A minibinder for the endoribonuclease Cas2

An aspartate offers its negative charge from a helix of the bacterial CRISPR-associated endoribonuclease Cas2, the target in this study. The starting design, a 78-residue minibinder, meets it with arginines from its first helix, while aromatic side chains and a second helix cover neighboring surfaces. All structures and binding changes described here are computed predictions, not experimental observations.

Target sequence: MVTLVIYDIPDDRVRERAATACLDAGLARIQYSAFVGALNTNRRRELYLKLRRVLGESPGNVRLYPVGQKELQLMLEIDNPDPNRPWGPREAGRGRAGNHP

Starting design: SRPERQARTTIATAEWFLEYARANEDRKSPPFRSILNLLRAVKRALRERAAEVESPELKRELERAIEEIRRLLEENAQ

Computed backbone of the complex, before any changes:
Amino acid sequence: MVTLVIYDIPDDRVRERAATACLDAGLARIQYSAFVGALNTNRRRELYLKLRRVLGESPGNVRLYPVGQKELQLMLEIDNPDPNRPWGPREAGRGRAGNHP
Amino acid sequence: SRPERQARTTIATAEWFLEYARANEDRKSPPFRSILNLLRAVKRALRERAAEVESPELKRELERAIEEIRRLLEENAQ
């Protein structure tokens, strides 16, 4: 089952640790603060618990959405890439520019 | 190590999405085009892991997964 993780975390250090937790679980970044990957229920719960510890009492939010296989087949997107902001589903050779690294 | 663990979990993600995409019967639909964009994001993640690992064996596994995604994207260009 696909898991979508999105978050809005103001603190740079906490935000980086959240990204690391998502990468440790094998998720791929699809936007600056959005990740997608295949996790079963147990692995999604483990990631939730990890992200809860990472956020602690720091301001912000984290959301994990399970996405079923049928719902994934209904996905639609609009993608107008900005050459100065390369984050997105397209290949971003220099994805660090203008973003929190 | 963390880079090696992230490489293995990212390869597993790639295998899941490749299997999912190859099993899709309607490869010309707009939703399938969106699945291809998810595969592009996974390919980028594999490249980032390949730059971080030291193991030549893991680098080759990452490169194979990258190539599989590249080929699938080319087969479905249009």

Each candidate makes replacements in the binder and is compared with the working design, the best one so far, which is initially the starting design.

1. It seems from the prediction that the L38M variant binds about as strongly as the working design. Leu38, on the binder's second helix, rests against target Met75. Methionine keeps that contact and also reaches target Ile30. One nonpolar side chain apparently serves as well as the other, and leucine stays.

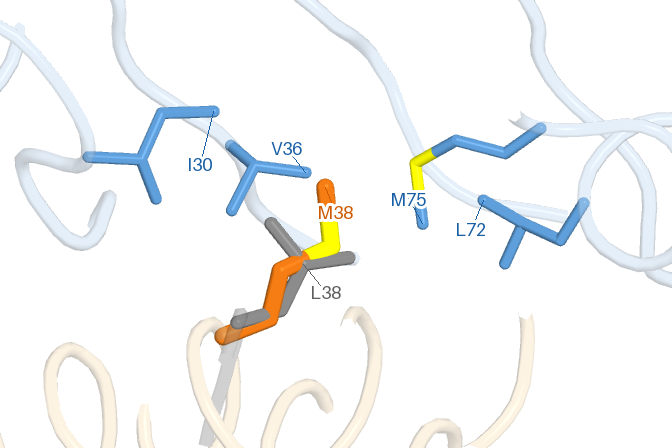
L38M near target Ile30, Val36, Leu72 and Met75, with the old side chain gray, the new one orange and the target's residues blue. Here and below, any dashes link polar atoms that lie close in one sampled model; the text follows the consensus of the predictions, so the two can differ.

2. Our model estimates that R5Q leaves binding essentially unchanged. Arg5, on the binder's first helix, forms a salt bridge with target Asp24, whereas the neutral glutamine lies against target Arg43 and hydrogen-bonds to it. The new partnership may offset the lost one. The replacement is not adopted.

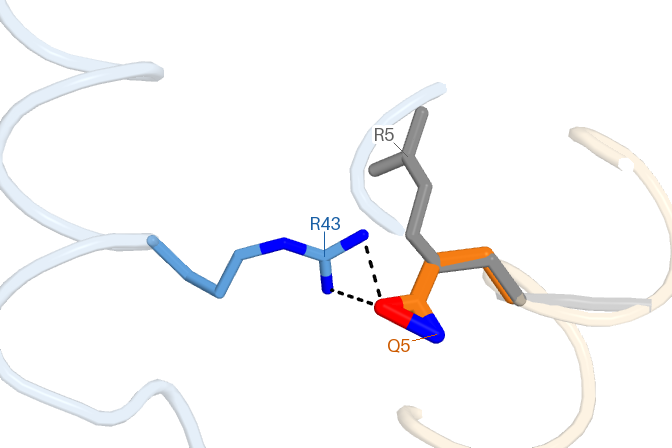
R5Q beside target Arg43, with the old binder laid onto the new pose.

3. L38K with R47D may, by prediction, render the binder about equally potent at binding the target. Lys38 gives up target Met75, but lays its hydrocarbon stem against Ile30 and forms a salt bridge with Glu77. At binder position 47, also on the second helix, aspartate loses the arginine's salt bridge to target Glu91 and finds no lasting partner. Gains and losses may cancel, and neither replacement is kept.

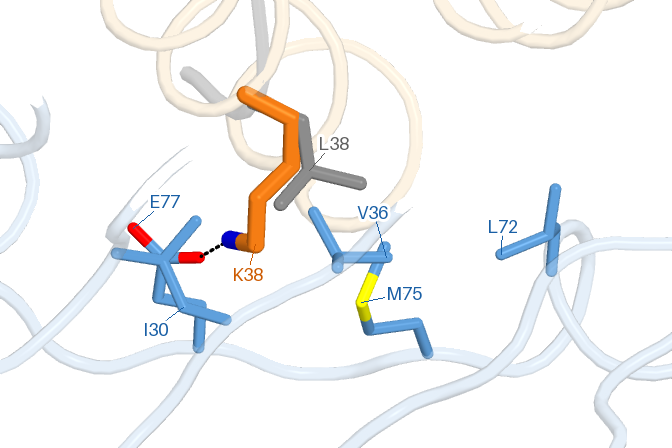
L38K among target Ile30, Val36, Leu72, Met75 and Glu77.

4. It would seem that R40K with R44A leaves predicted affinity lower. On the second helix, Arg40 has no persistent target contact, while Arg44 leans on target Trp87 and hydrogen-bonds to the backbone of Gly88. Alanine could do neither, which may explain the loss. However, the candidate cannot be placed reliably on the target, and the effects of its replacements cannot be separated. Both arginines remain.

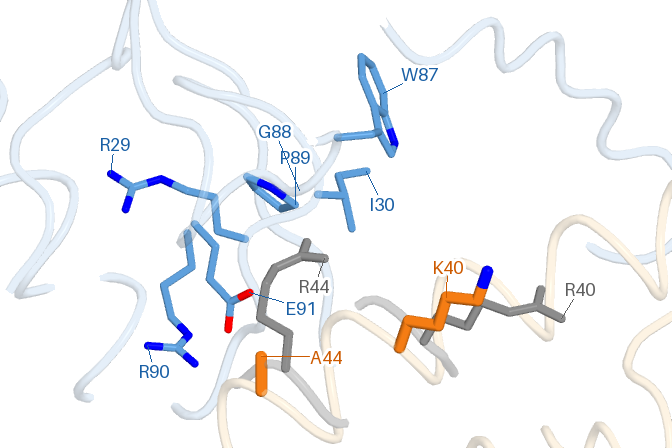
R44A and R40K near target Arg29, Ile30 and the stretch from Trp87 to Glu91.

5. Y20W with N24D is likely, in the model, to be detrimental to binding. Tyr20, on the first helix, lies across target Gln69, Leu72 and Gln73 and hydrogen-bonds to the Gln69 backbone. Asn24, in the binder's following loop, only grazes Gln73. The larger ring or the new charge could be responsible, but the binding arrangement is too uncertain to tell. The pair is set aside.

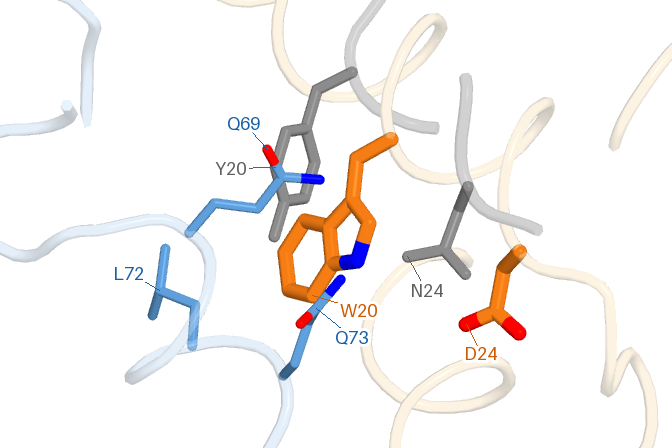
Y20W and N24D beside target Gln69, Leu72 and Gln73.

6. For this binder, Q6F is predicted to hinder binding. Gln6, on the first helix, touches target Leu23 and hydrogen-bonds to Asp24. Phenylalanine cannot make that bond and brings a bulky nonpolar ring toward a charged group. Either could matter, though no dependable complex emerges to show which. Glutamine stays.

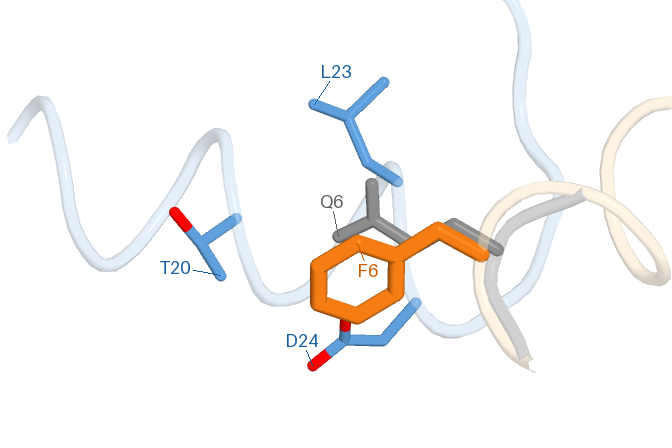
Q6F near target Thr20, Leu23 and Asp24, with the variant laid onto the earlier design's pose.

7. It seems from the prediction that the variant with R2E and F17Y binds far less strongly than the working design. Both positions are on the first helix, where Arg2 forms a salt bridge with target Asp24 and Phe17 sits against target Val2. Glutamate could repel Asp24, and tyrosine could push a hydroxyl into nonpolar surroundings. These remain inferences, since the candidate has no well-defined placement. It is discarded.

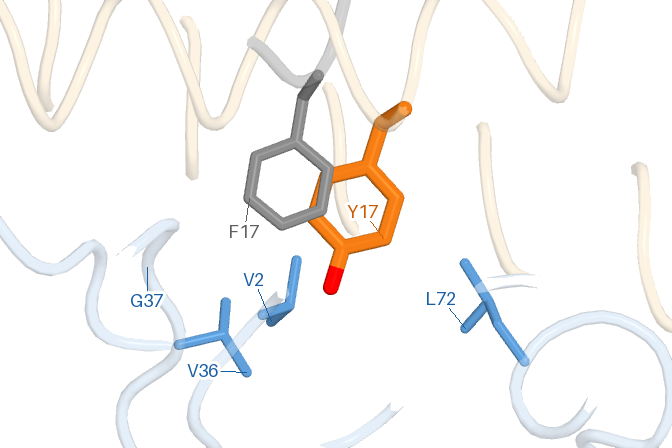
F17Y near target Val2, Val36, Gly37 and Leu72.

8. Our model estimates that R5K with S34F greatly diminishes binding. Lysine preserves the charge with which Arg5 meets target Asp24. The more drastic change is on the second helix, where little Ser34 nestles against target Met75 and hydrogen-bonds to its backbone. A phenyl ring would forfeit the bond and might crowd that loop, but without a trustworthy structure the cause is unsettled. Neither replacement is kept.

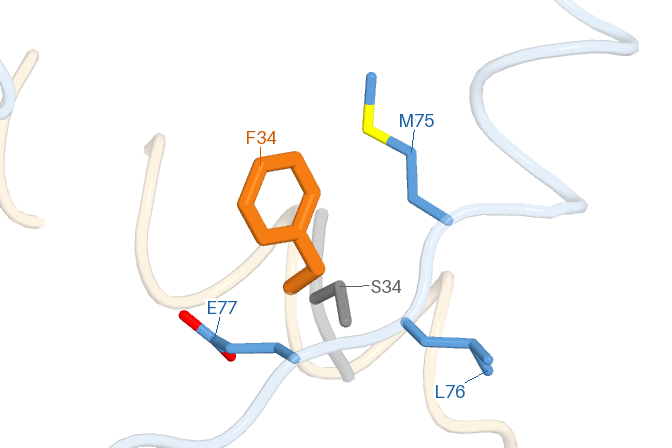
S34F beside target Met75, Leu76 and Glu77.

9. T13H with Y20K may, by prediction, render the binder far less potent at binding the target. Thr13, midway along the first helix, hydrogen-bonds to the backbone of target Gly26, a close approach that may leave little room for histidine. Lysine at position 20 removes the ring covering target Gln69, Leu72 and Gln73. The model finds no convincing arrangement for the pair, and the working design stands.

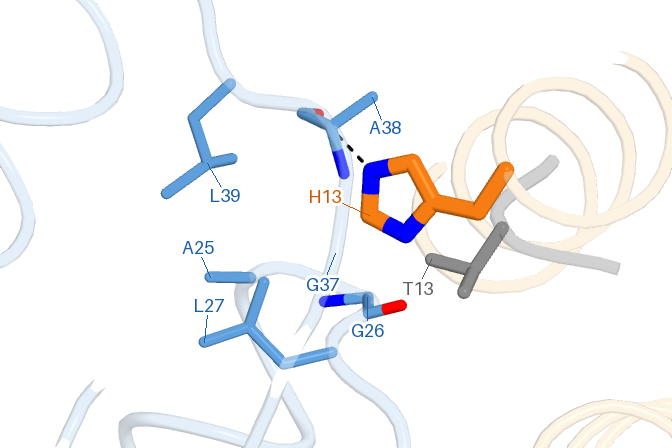
T13H near target Ala25, Gly26, Leu27, Gly37, Ala38 and Leu39.

10. It would seem that A41E leaves predicted affinity lower. Ala41, on the second helix, brushes target Ala28, Arg29 and Ile30. Glutamate presses against Ile30 and Arg90 without forming a salt bridge. Placing an unpaired charge beside a nonpolar side chain may cost more than the extra contact returns, although contacts along the first helix shift too. Alanine is retained.

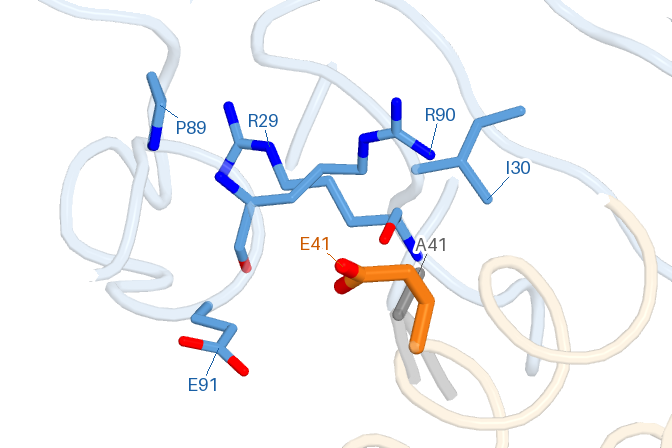
A41E near target Arg29, Ile30, Pro89, Arg90 and Glu91.

11. S34T with R44H is likely, in the model, to be strongly detrimental to binding. Threonine keeps the hydroxyl of Ser34 but adds a methyl branch close to target Met75. Histidine lacks the reach with which Arg44 meets target Trp87 and Gly88. Both positions have figured in earlier unfavorable pairs, but neither is tested alone, and this complex is too uncertain to apportion the loss. Both replacements are dropped.

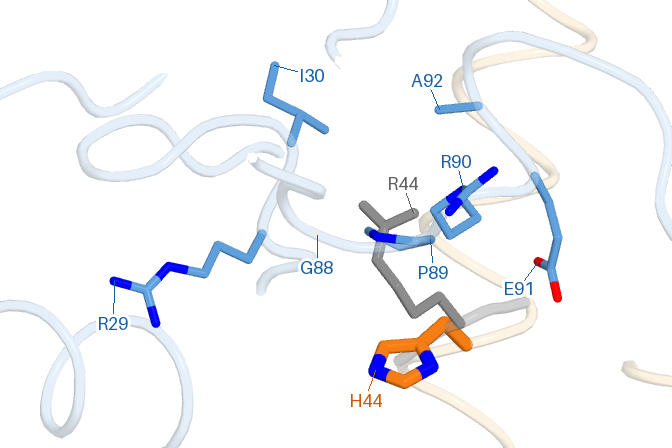
R44H near target Arg29, Ile30 and the stretch from Gly88 to Ala92.

12. For this binder, Y20F is predicted to help binding. Phenylalanine loses the tyrosine's hydrogen bond to the backbone of target Gln69, yet still covers Gln69, Leu72 and Gln73. Elsewhere, binder Thr13 gains a hydrogen bond to the backbone of target Ala38. The site appears to value the six-membered ring more than its hydroxyl, whose removal may let the helix settle better. Y20F enters the working design.

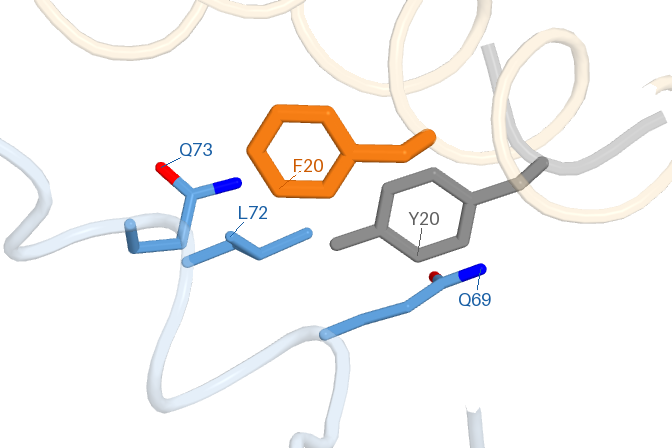
Y20F against target Gln69, Leu72 and Gln73.

13. It seems from the prediction that the I35W variant binds far less strongly than the working design. Ile35, on the second helix, just reaches target Leu72. Tryptophan makes fuller contact with Leu72 and Gln73, and binder Phe17 gains Leu72 as well, but binder Trp16 loses it and Arg2 loses some contact with target Asp24. The large ring may disturb its neighbors, though the contacts do not explain so steep a decline. Isoleucine stays.

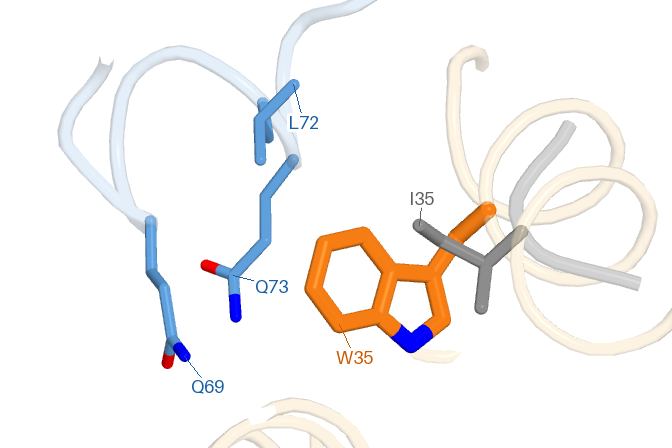
I35W beside target Gln69, Leu72 and Gln73.

14. Our model estimates that R5E with W16Y boosts binding. Arg5 has no stable partner in the current working design, whereas glutamate forms a salt bridge with target Arg43. Further along the first helix, Tyr16 keeps the tryptophan's contacts with target Met1, Val2, Gln69 and Leu72, adds Gly68, and hydrogen-bonds to the backbones of Val67 and Gln69. Its own backbone also bonds to Gln69. Complementary charge and a ring able to engage backbone groups are both plausible contributors, and the replacements are carried forward together.

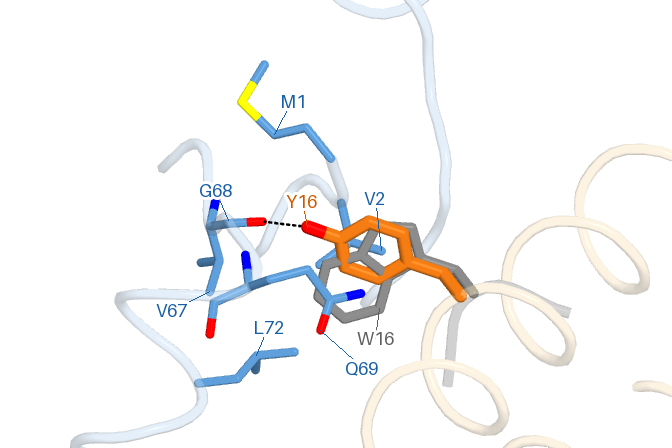
W16Y among target Met1, Val2, Val67, Gly68, Gln69 and Leu72.

15. Q6A with A41G may, by prediction, render the binder less potent at binding the target. Gln6 now touches target Asp24 and Gly26 and hydrogen-bonds to the Asp24 backbone, while alanine only skims that region. Glycine at position 41 loses the alanine's contact with target Ile30 and may loosen the second helix. Binder Ile35 also parts from target Met75, and the Tyr16 backbone loses its bond to Gln69. The pair is not adopted.

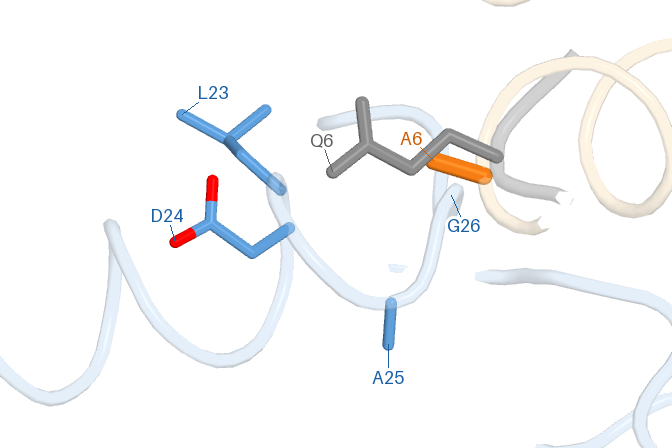
Q6A near target Leu23, Asp24, Ala25 and Gly26.

16. It would seem that R8E leaves predicted affinity about where it was. Neither arginine nor glutamate at this first-helix position holds a contact with the target, which probably explains why reversing the charge matters so little. Arg8 remains.

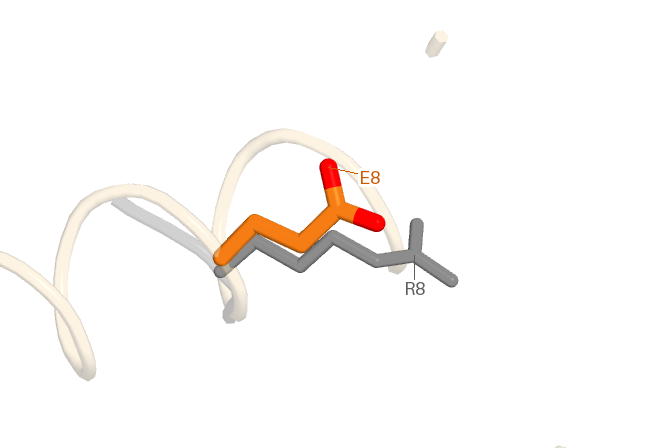
R8E, with no target residue close enough to be drawn.

17. Q6A with N24Q is likely, in the model, to be beneficial for binding. Ala6 again surrenders the hydrogen bond to the backbone of target Asp24, and the Tyr16 backbone again loses its bond to Gln69. In the binder's loop, however, Gln24 is a methylene longer than asparagine and turns a glancing contact with target Gln73 into a hydrogen bond. Since Q6A appears in both a favorable and an unfavorable pair, its companions probably make the difference, though none of these replacements is tested alone. Both are carried forward.

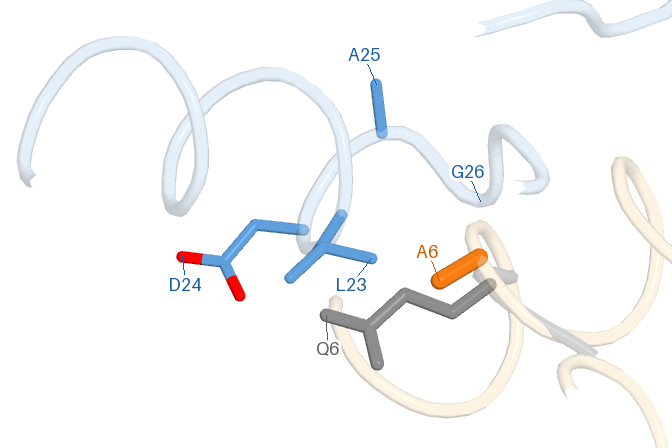
Q6A beside target Leu23, Asp24, Ala25 and Gly26.

The best design overall is candidate 17, which carries R5E, Q6A, W16Y, Y20F and N24Q. It is predicted to bind far better than the starting design, and its interface is modelled with confidence.

Final design: SRPEEAARTTIATAEYFLEFARAQEDRKSPPFRSILNLLRAVKRALRERAAEVESPELKRELERAIEEIRRLLEENAQ

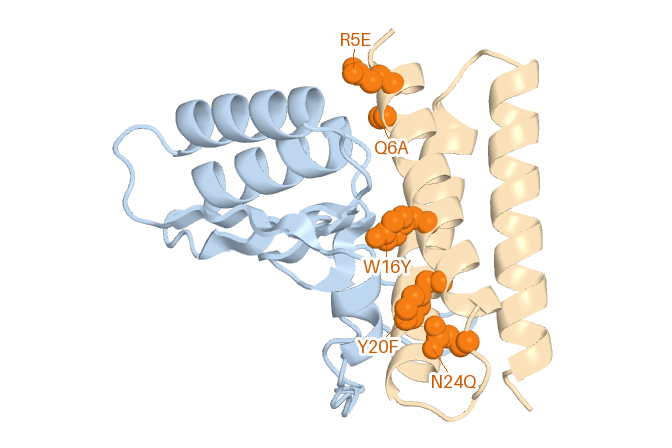
The final complex, with the target pale blue, the binder pale orange and the side chains that differ from the start shown as orange spheres.

The predictions favor a binder that covers target Met1, Val2, Val36, Gln69, Leu72 and Gln73 with six-membered aromatic rings. Tyrosine at binder position 16 can also bond to the target's backbone, while phenylalanine serves at 17 and outperforms tyrosine at 20. Nearby, the small hydroxyl-bearing Thr9, Thr10 and Thr13 fit against the surface around target Gly26 and Ala38. At the edges, the favored design offers glutamate at 5 to target Arg43 and glutamine at 24 to target Gln73, although each arrives with a second replacement.

On the second helix, the predictions favor keeping Ser34 and Ile35 against target Met75, with Ser34 and Asn37 hydrogen-bonding to Glu77. Position 38 accepts leucine or methionine beside target Ile30 and Met75, and alanine suits position 41. The single replacements to avoid are phenylalanine at 6, tryptophan at 35 and glutamate at 41. Paired replacements suggest further caution about enlarging Thr13 or Ser34, shortening Arg44, or introducing glutamate at 2 or tyrosine at 17. In these predictions, the target rewards side chains matched in size and polarity to their surroundings more than it rewards added contact.